Interviewer: The target is a damage-inducible protein from the PVC group of bacteria, possibly a single domain of it: MVVETSRFGKDLERQLRRGRDPRRFAAVMRLLVARQTLPAALRDHALTGPWSGCRDCHVEPDWILIYEVTPTELILHRTGTHSDLF

The starting binder is a nanobody: QVQLVESGGGLVQTGGSLRLSCAASGRTDSIKIVGWFRQAPGKEREFVSSISWSGGITFYANSVKGRFTISRDNAKNTVYLQMNSLKAEDTAVYYCAASSSSVFFPGEPEDYEYWGQGTQVTVSS

This is the structural model for those sequences.
């Protein structure tokens, strides 16, 4: 099941208004929903500290998705540039 | 459950214009995106345009970009497709579709749960 936070929804709209291609995001989502290993180019990795338990991947070099995988859910927390999120 | 009803199709000459409407009813609070698709005889259903239900984000297939405009009237729960500079290759049955998820935006046909019955658009020379 995919869970989108309210904050994630606003984050995504922001990136699309900036002219980002939504199809790049959708392509990453299809891999995550299928529980497939993400290509190395997306630089997927675990986060620590405040985001412990979550992962970071790069839809584009400066377009980050912060997400969490549980046995039953894919939780989308935040998306945006490094500057937006950190 | 959501019901979608398209209207506004018809016969028009090349270079002409039509405006399609998609009226949504039922559980419209669950809708996240609305898309327009079209299907010509012997071809697969293809994406035309989609819009976020909030009305703020739009996307267009390259073949219609600059000629078609998608919009939403929030008060009427209706999405419109304004089609200008029509060409013979625009001839198809046009379908309105809705999804309760936005993560696959602009979306493929398989990403949409609700579909209208279609409206015929015929562009003649």
């Amino acid at each position: 099941m995919v869970v989108e936070t309210s904050r994630f929804g606003k984050d995504l709209e922001r990136q699309l208004r900036r002219g980002r291609d939504p199809r790049r995001f959708a392509a990453v989502m299809r891999l995550l929903v299928a529980r497939q290993t993400l290509p190395a180019a997306l630089r997927d990795h675990a986060l620590t500290g405040p985001w412990s338990g979550c992962r970071d991947c790069h839809v584009e070099p400066d377009w980050i998705l912060i997400y969490e995988v549980t046995p039953t859910e894919l939780i989308l927390h935040r998306t945006g540039t490094h500057s937006d999120l950190f | 459950q959501v019901q979608l009803v398209e209207s506004g199709g018809g016969l028009v000459q090349t270079g002409g214009s039509l405006r399609l409407s998609c009226a949504a009813s039922g559980r419209t609070d669950s809708i996240k995106i609305v898309g327009w698709f079209r299907q010509a005889p012997g071809k697969e259903r293809e994406f035309v345009s989609s819009i976020s239900w909030s009305g703020g984000i739009t996307f267009y297939a390259n073949s219609v970009k600059g000629r078609f405009t998608i919009s939403r009237d929030n008060a009427k729960n209706t999405v419109y497709l304004q089609m200008n500079s029509l060409k013979a290759e625009d001839t198809a049955v046009y379908y309105c579709a809705a999804s309760s998820s936005s993560v696959f935006f602009p979306g493929e046909p398989e990403d949409y749960e609700y579909w209208g019955q279609g409206t015929q658009v015929t562009v003649s020379s």

Where do they meet?

Designer: Mostly along target helices, plus Glu4 on a strand. The structures and binding effects we discuss are all computed, not measured. Numbering runs sequentially along each chain, without an antibody scheme; every residue we name below 50 is the target's, and the rest are the binder's.

In the CDR2 loop, Ser54 hydrogen-bonds to Glu13, while Ile57 and Phe59 cover Leu16, Arg17, Pro22 and Arg23. In CDR3, Ser102 hydrogen-bonds to Glu4, residues 103 to 106 supply nonpolar packing, and Asp111 forms a salt bridge with Arg30. Each round is compared with the best design so far, the reference.

Interviewer: What does the substitution F104P do?

Designer: It is predicted to bind far worse. Phe104 lies against Met29 and Arg30; with proline, no reliable binding arrangement emerges. Proline removes the aromatic ring and restricts the backbone, and either could be responsible.

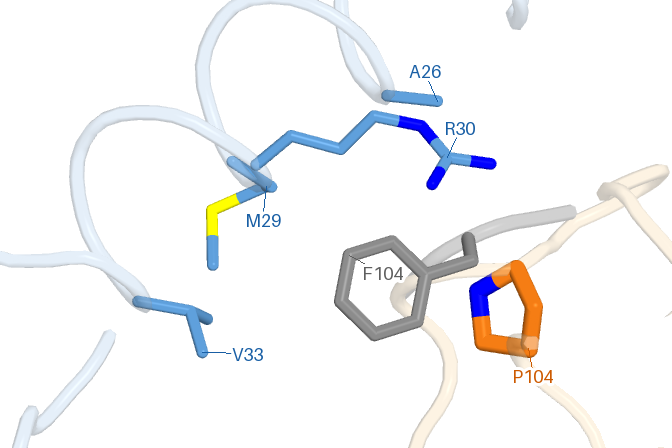
F104P near target Met29 and Arg30, with the old side chain gray, the new one orange and target residues blue. Dashes in these pictures mark polar contacts in a single prediction; some don't hold up in repeat predictions, and the text doesn't count them.

Interviewer: And S54A with F104L?

Designer: Predicted binding is reduced. Leu104 keeps the Met29 and Arg30 contacts and adds Ala26, and Gly55's backbone gains a hydrogen bond to Arg17. But Ala54 lacks the hydroxyl that bonds to Glu13. Either substitution could carry the cost.

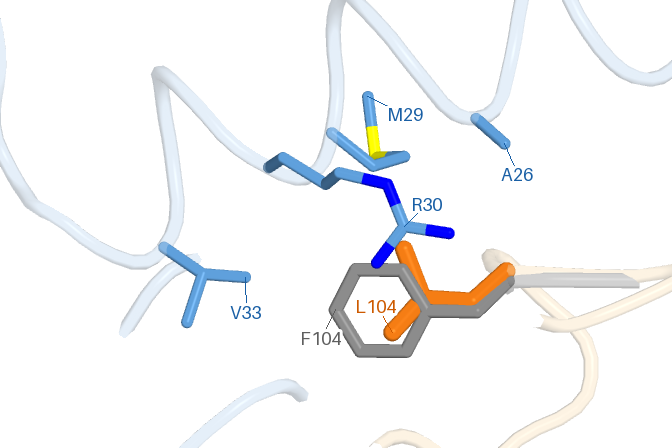
F104L beside target Ala26, Met29 and Arg30.

Interviewer: What about F104P with P106L?

Designer: The pair is expected to hurt badly. Pro106 normally rests on Pro22 and Arg23, but this variant cannot be placed with confidence. F104P does that alone, so we learn little about leucine.

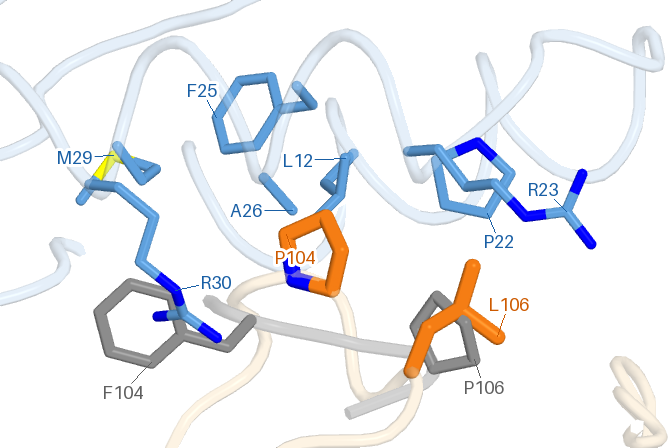
F104P and P106L with target Pro22, Arg23, Met29 and Arg30.

Interviewer: How do S52L and F59W fare together?

Designer: They are predicted to bind better, and become the reference. Ser52 only grazes Glu13, whereas leucine also brushes Leu16. Trp59 covers Pro22 and Arg23 as phenylalanine does, with a broader ring, and Ser102's backbone gains a hydrogen bond to Glu4. Extra nonpolar surface may help, though neither substitution can be credited alone.

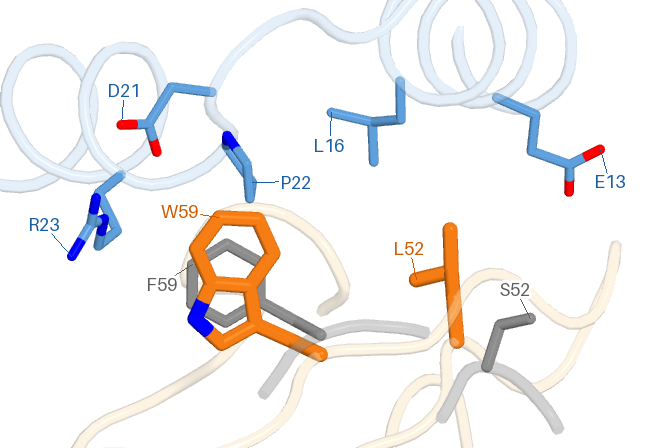
S52L and F59W near target Glu13, Leu16, Pro22 and Arg23.

Interviewer: Next, F105Y with P106M?

Designer: Predicted binding is greatly reduced. In the reference, Phe105 touches Leu16 and Pro22, and Pro106 touches Pro22 and Arg23. The variant has no dependable placement, so its contacts cannot tell us why.

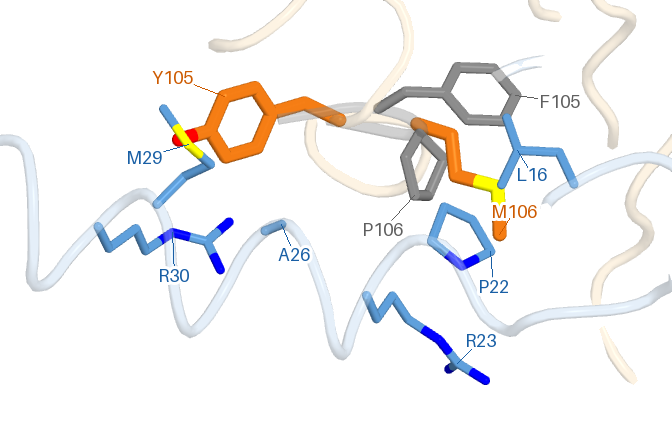
F105Y and P106M near target Leu16, Pro22 and Arg23.

Interviewer: What happens with L52F?

Designer: It is expected to help, and joins Trp59 in the reference. Where leucine just reaches Glu13 and Leu16, phenylalanine sits firmly against both. The larger ring probably fills space along the helix, outweighing the loss of Ser102's backbone bond to Glu4.

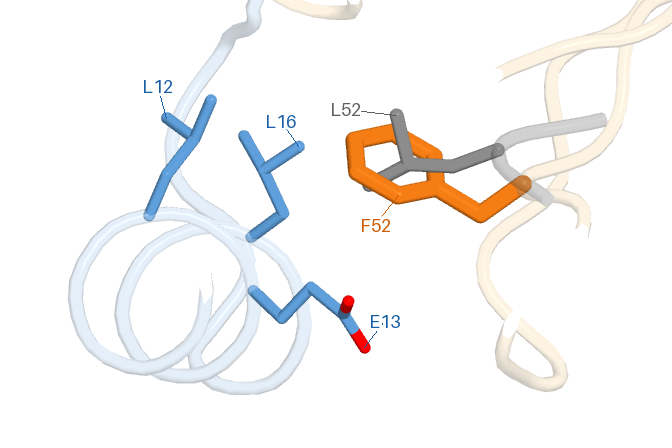
L52F beside target Leu12, Glu13 and Leu16.

Interviewer: And F105Y by itself?

Designer: That is predicted to bind much worse. Tyrosine keeps the Pro22 contact and adds packing and a hydrogen bond with Arg23, while Ser102's backbone bond returns. However, Trp59 loses Arg23, and Pro106 loses both Pro22 and Arg23. Accommodating the hydroxyl seems to disrupt the neighbors' packing.

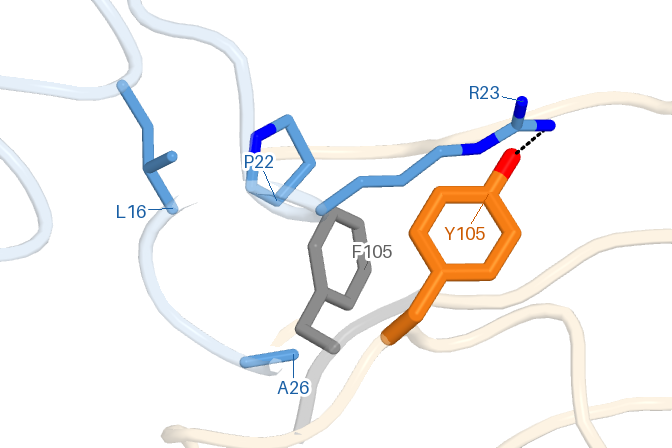
F105Y near target Leu16, Pro22 and Arg23.

Interviewer: What comes of F52D with P106Y?

Designer: A large drop in predicted binding. Phe52's packing along the helix and Pro106's on Pro22 and Arg23 give way to an uncertain arrangement. Aspartate could repel Glu13, and tyrosine could crowd or loosen CDR3, but we cannot separate them.

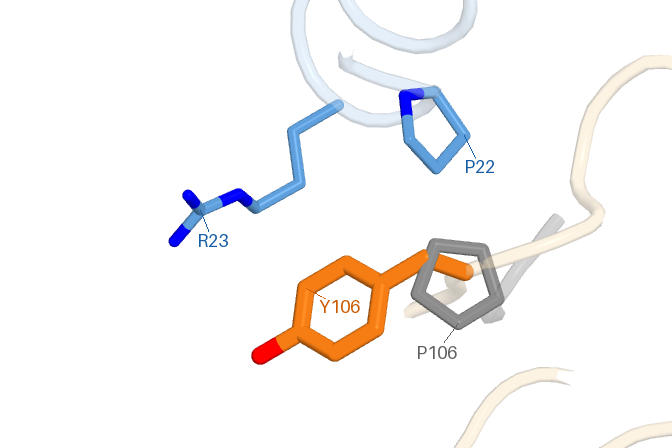
P106Y beside target Pro22 and Arg23.

Interviewer: How about I57A with S102E?

Designer: These are expected to hurt considerably. Ile57 lies on Leu16 and Arg17, whereas alanine only skims Glu13 and Leu16. Glu102 replaces a hydrogen bond to Glu4 with a nearby like charge. The binder shifts, Trp59 loses Arg23, and Val103 loses Phe8 and Phe25. Both lost bulk and repulsion may contribute.

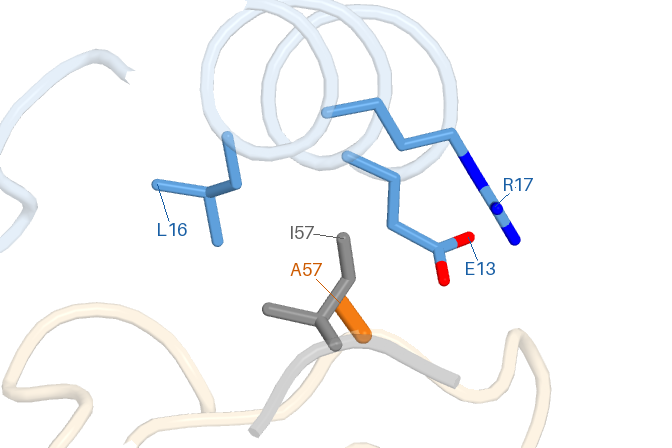
I57A near target Glu13, Leu16 and Arg17.

Interviewer: And V103G with F104V?

Designer: The combination is predicted to bind far worse. The reference's Val103 nestles among Glu4, Phe8, Phe25 and Met29, with Phe104 on Met29 and Arg30. Shrinking both leaves no convincing complex, plausibly because too little side chain remains to cover this largely hydrophobic patch.

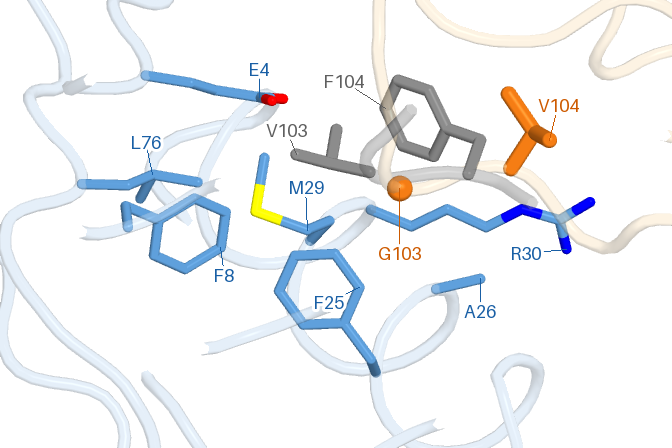
V103G and F104V with target Phe8, Phe25, Met29 and Arg30.

Interviewer: What do S54P and W59R do?

Designer: Predicted binding is sharply reduced. Pro54 gives up the Glu13 hydrogen bond and makes no lasting contact. Arg59 merely grazes Leu16, Arg20 and Pro22, replacing tryptophan's packing with positive charge in an arginine-rich area. Gains elsewhere, including Phe52 on Leu12 and Phe104 on Ala26, do not compensate.

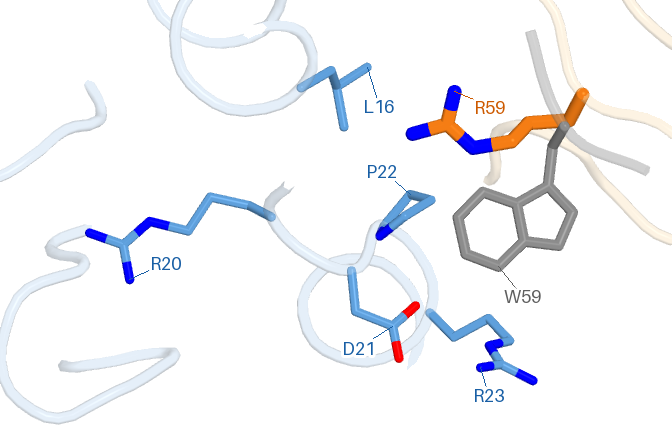
W59R near target Leu16, Arg20, Pro22 and Arg23.

Interviewer: What about F105I?

Designer: It is expected to hurt greatly. Isoleucine still touches Pro22, and Trp59 gains Leu16, but Trp59 loses Arg23 and Pro106 loses Pro22. As with tyrosine, the neighbors are disturbed, suggesting that phenylalanine's shape matters beyond its hydrophobicity.

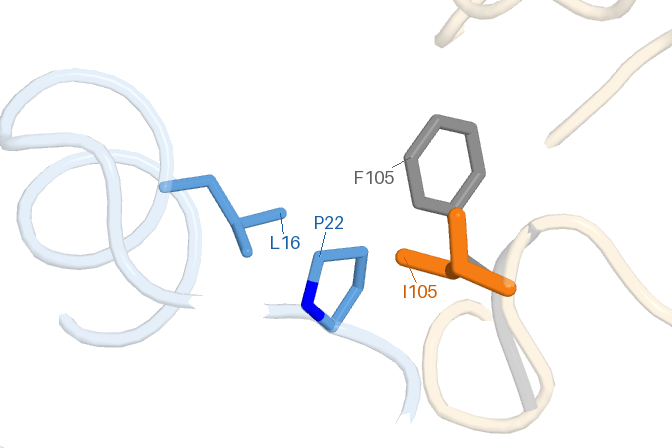
F105I beside target Leu16 and Pro22.

Interviewer: And F105Q?

Designer: Glutamine is predicted to bind far worse. Instead of Phe105 resting on Pro22, there is no trustworthy placement of the binder. A flexible, polar side chain is presumably a poor stand-in for the flat, nonpolar ring.

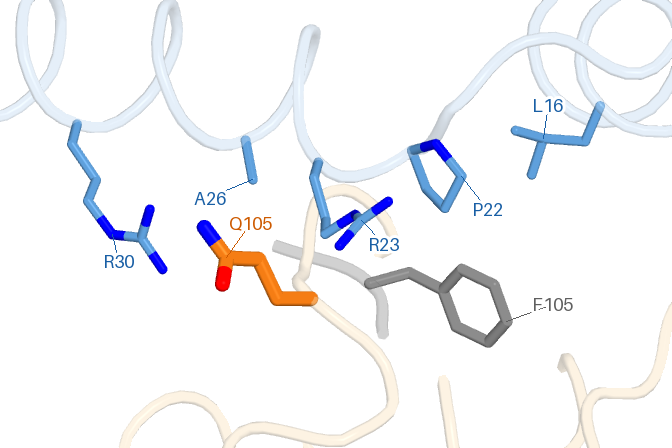
F105Q near target Leu16, Pro22 and Arg23.

Interviewer: How does S102F fare?

Designer: Predicted binding is reduced. Phenylalanine contacts Glu4, Phe8, Gly9 and Leu12, and Phe104 gains Val33. Yet serine's hydrogen bond to Glu4 disappears, and Val103 loses Phe8. The added packing apparently does not repay those losses.

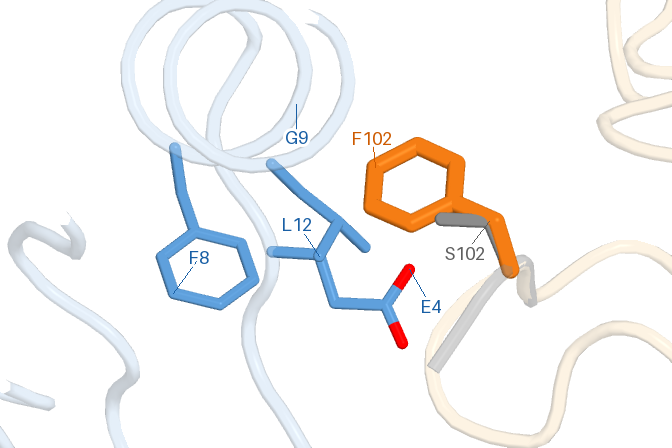
S102F with target Glu4, Phe8, Gly9 and Leu12.

Interviewer: What about F52K with I57V?

Designer: Together they are expected to hurt substantially. Lys52 keeps Glu13 but loses Leu16, and forms no salt bridge despite its opposite charge. The shorter Val57 keeps Leu16 but loses Arg17, while Val103 slips off Phe8 and Phe25. Thinner packing is a likely cause, with each substitution's share unknown.

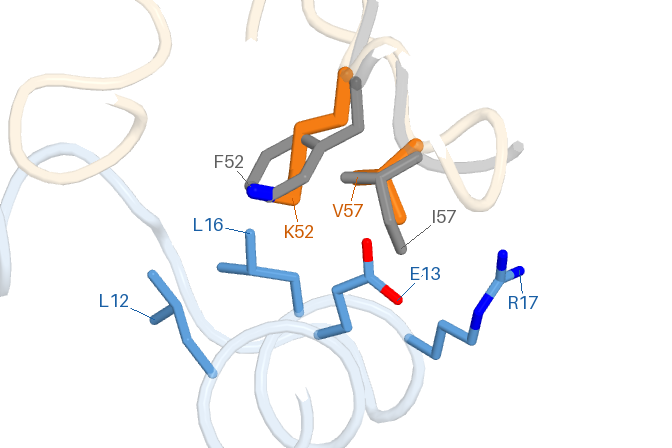
F52K and I57V near target Glu13, Leu16 and Arg17.

Interviewer: And S101R with F104D?

Designer: That variant is predicted to bind much worse. In the reference, Ser101 hydrogen-bonds to Glu4 and Phe104 covers Met29 and Arg30. The new charges look complementary to Glu4 and Arg30, yet no credible complex forms. Arginine may be too bulky, or aspartate too polar beside Met29.

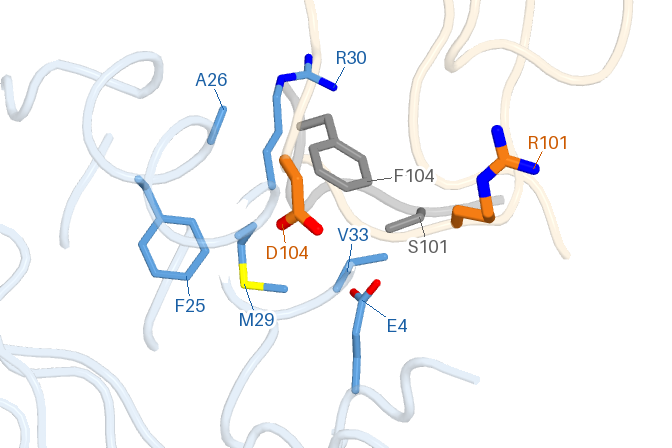
S101R and F104D, overlaid on the earlier design's pose, with target Glu4, Met29 and Arg30.

Interviewer: Which design comes out best overall?

Designer: The reference carrying S52F and F59W, predicted to bind far better than the start, with a confidently modelled interface: QVQLVESGGGLVQTGGSLRLSCAASGRTDSIKIVGWFRQAPGKEREFVSSIFWSGGITWYANSVKGRFTISRDNAKNTVYLQMNSLKAEDTAVYYCAASSSSVFFPGEPEDYEYWGQGTQVTVSS

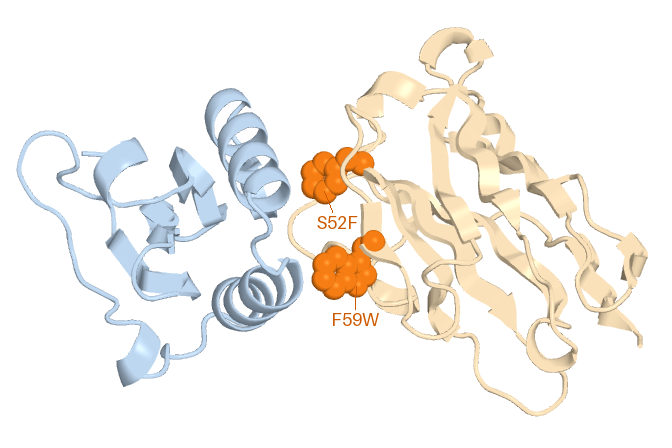
The final complex, with the target pale blue, the binder pale orange and side chains that differ from the start as orange spheres.

Interviewer: So what does this target want from a binder?

Designer: The predictions favor broad nonpolar packing supported by small hydrogen-bond donors. In CDR2, that means phenylalanine at 52 against Glu13 and Leu16, with Ile57 on Leu16 and Arg17, and Trp59 on Pro22 and Arg23. In CDR3, they favor keeping Val103 against Phe8, Phe25 and Met29, Phe104 on Met29 and Arg30, and Phe105 and Pro106 at Pro22. Position 105 tolerates none of the alternatives tried, even tyrosine.

The best design also keeps Ser54 bonded to Glu13, Ser101 and Ser102 bonded to Glu4, and Asp111 paired with Arg30, though Asp111 is never varied. The evidence for 54, 57, 59, 101, 103 and 106 comes only from paired substitutions, so it is less certain.

The predictions argue against proline at 104, shrinking the packing residues or giving them charges, placing an acid beside Glu4, and adding contacts at the expense of a neighbor's fit.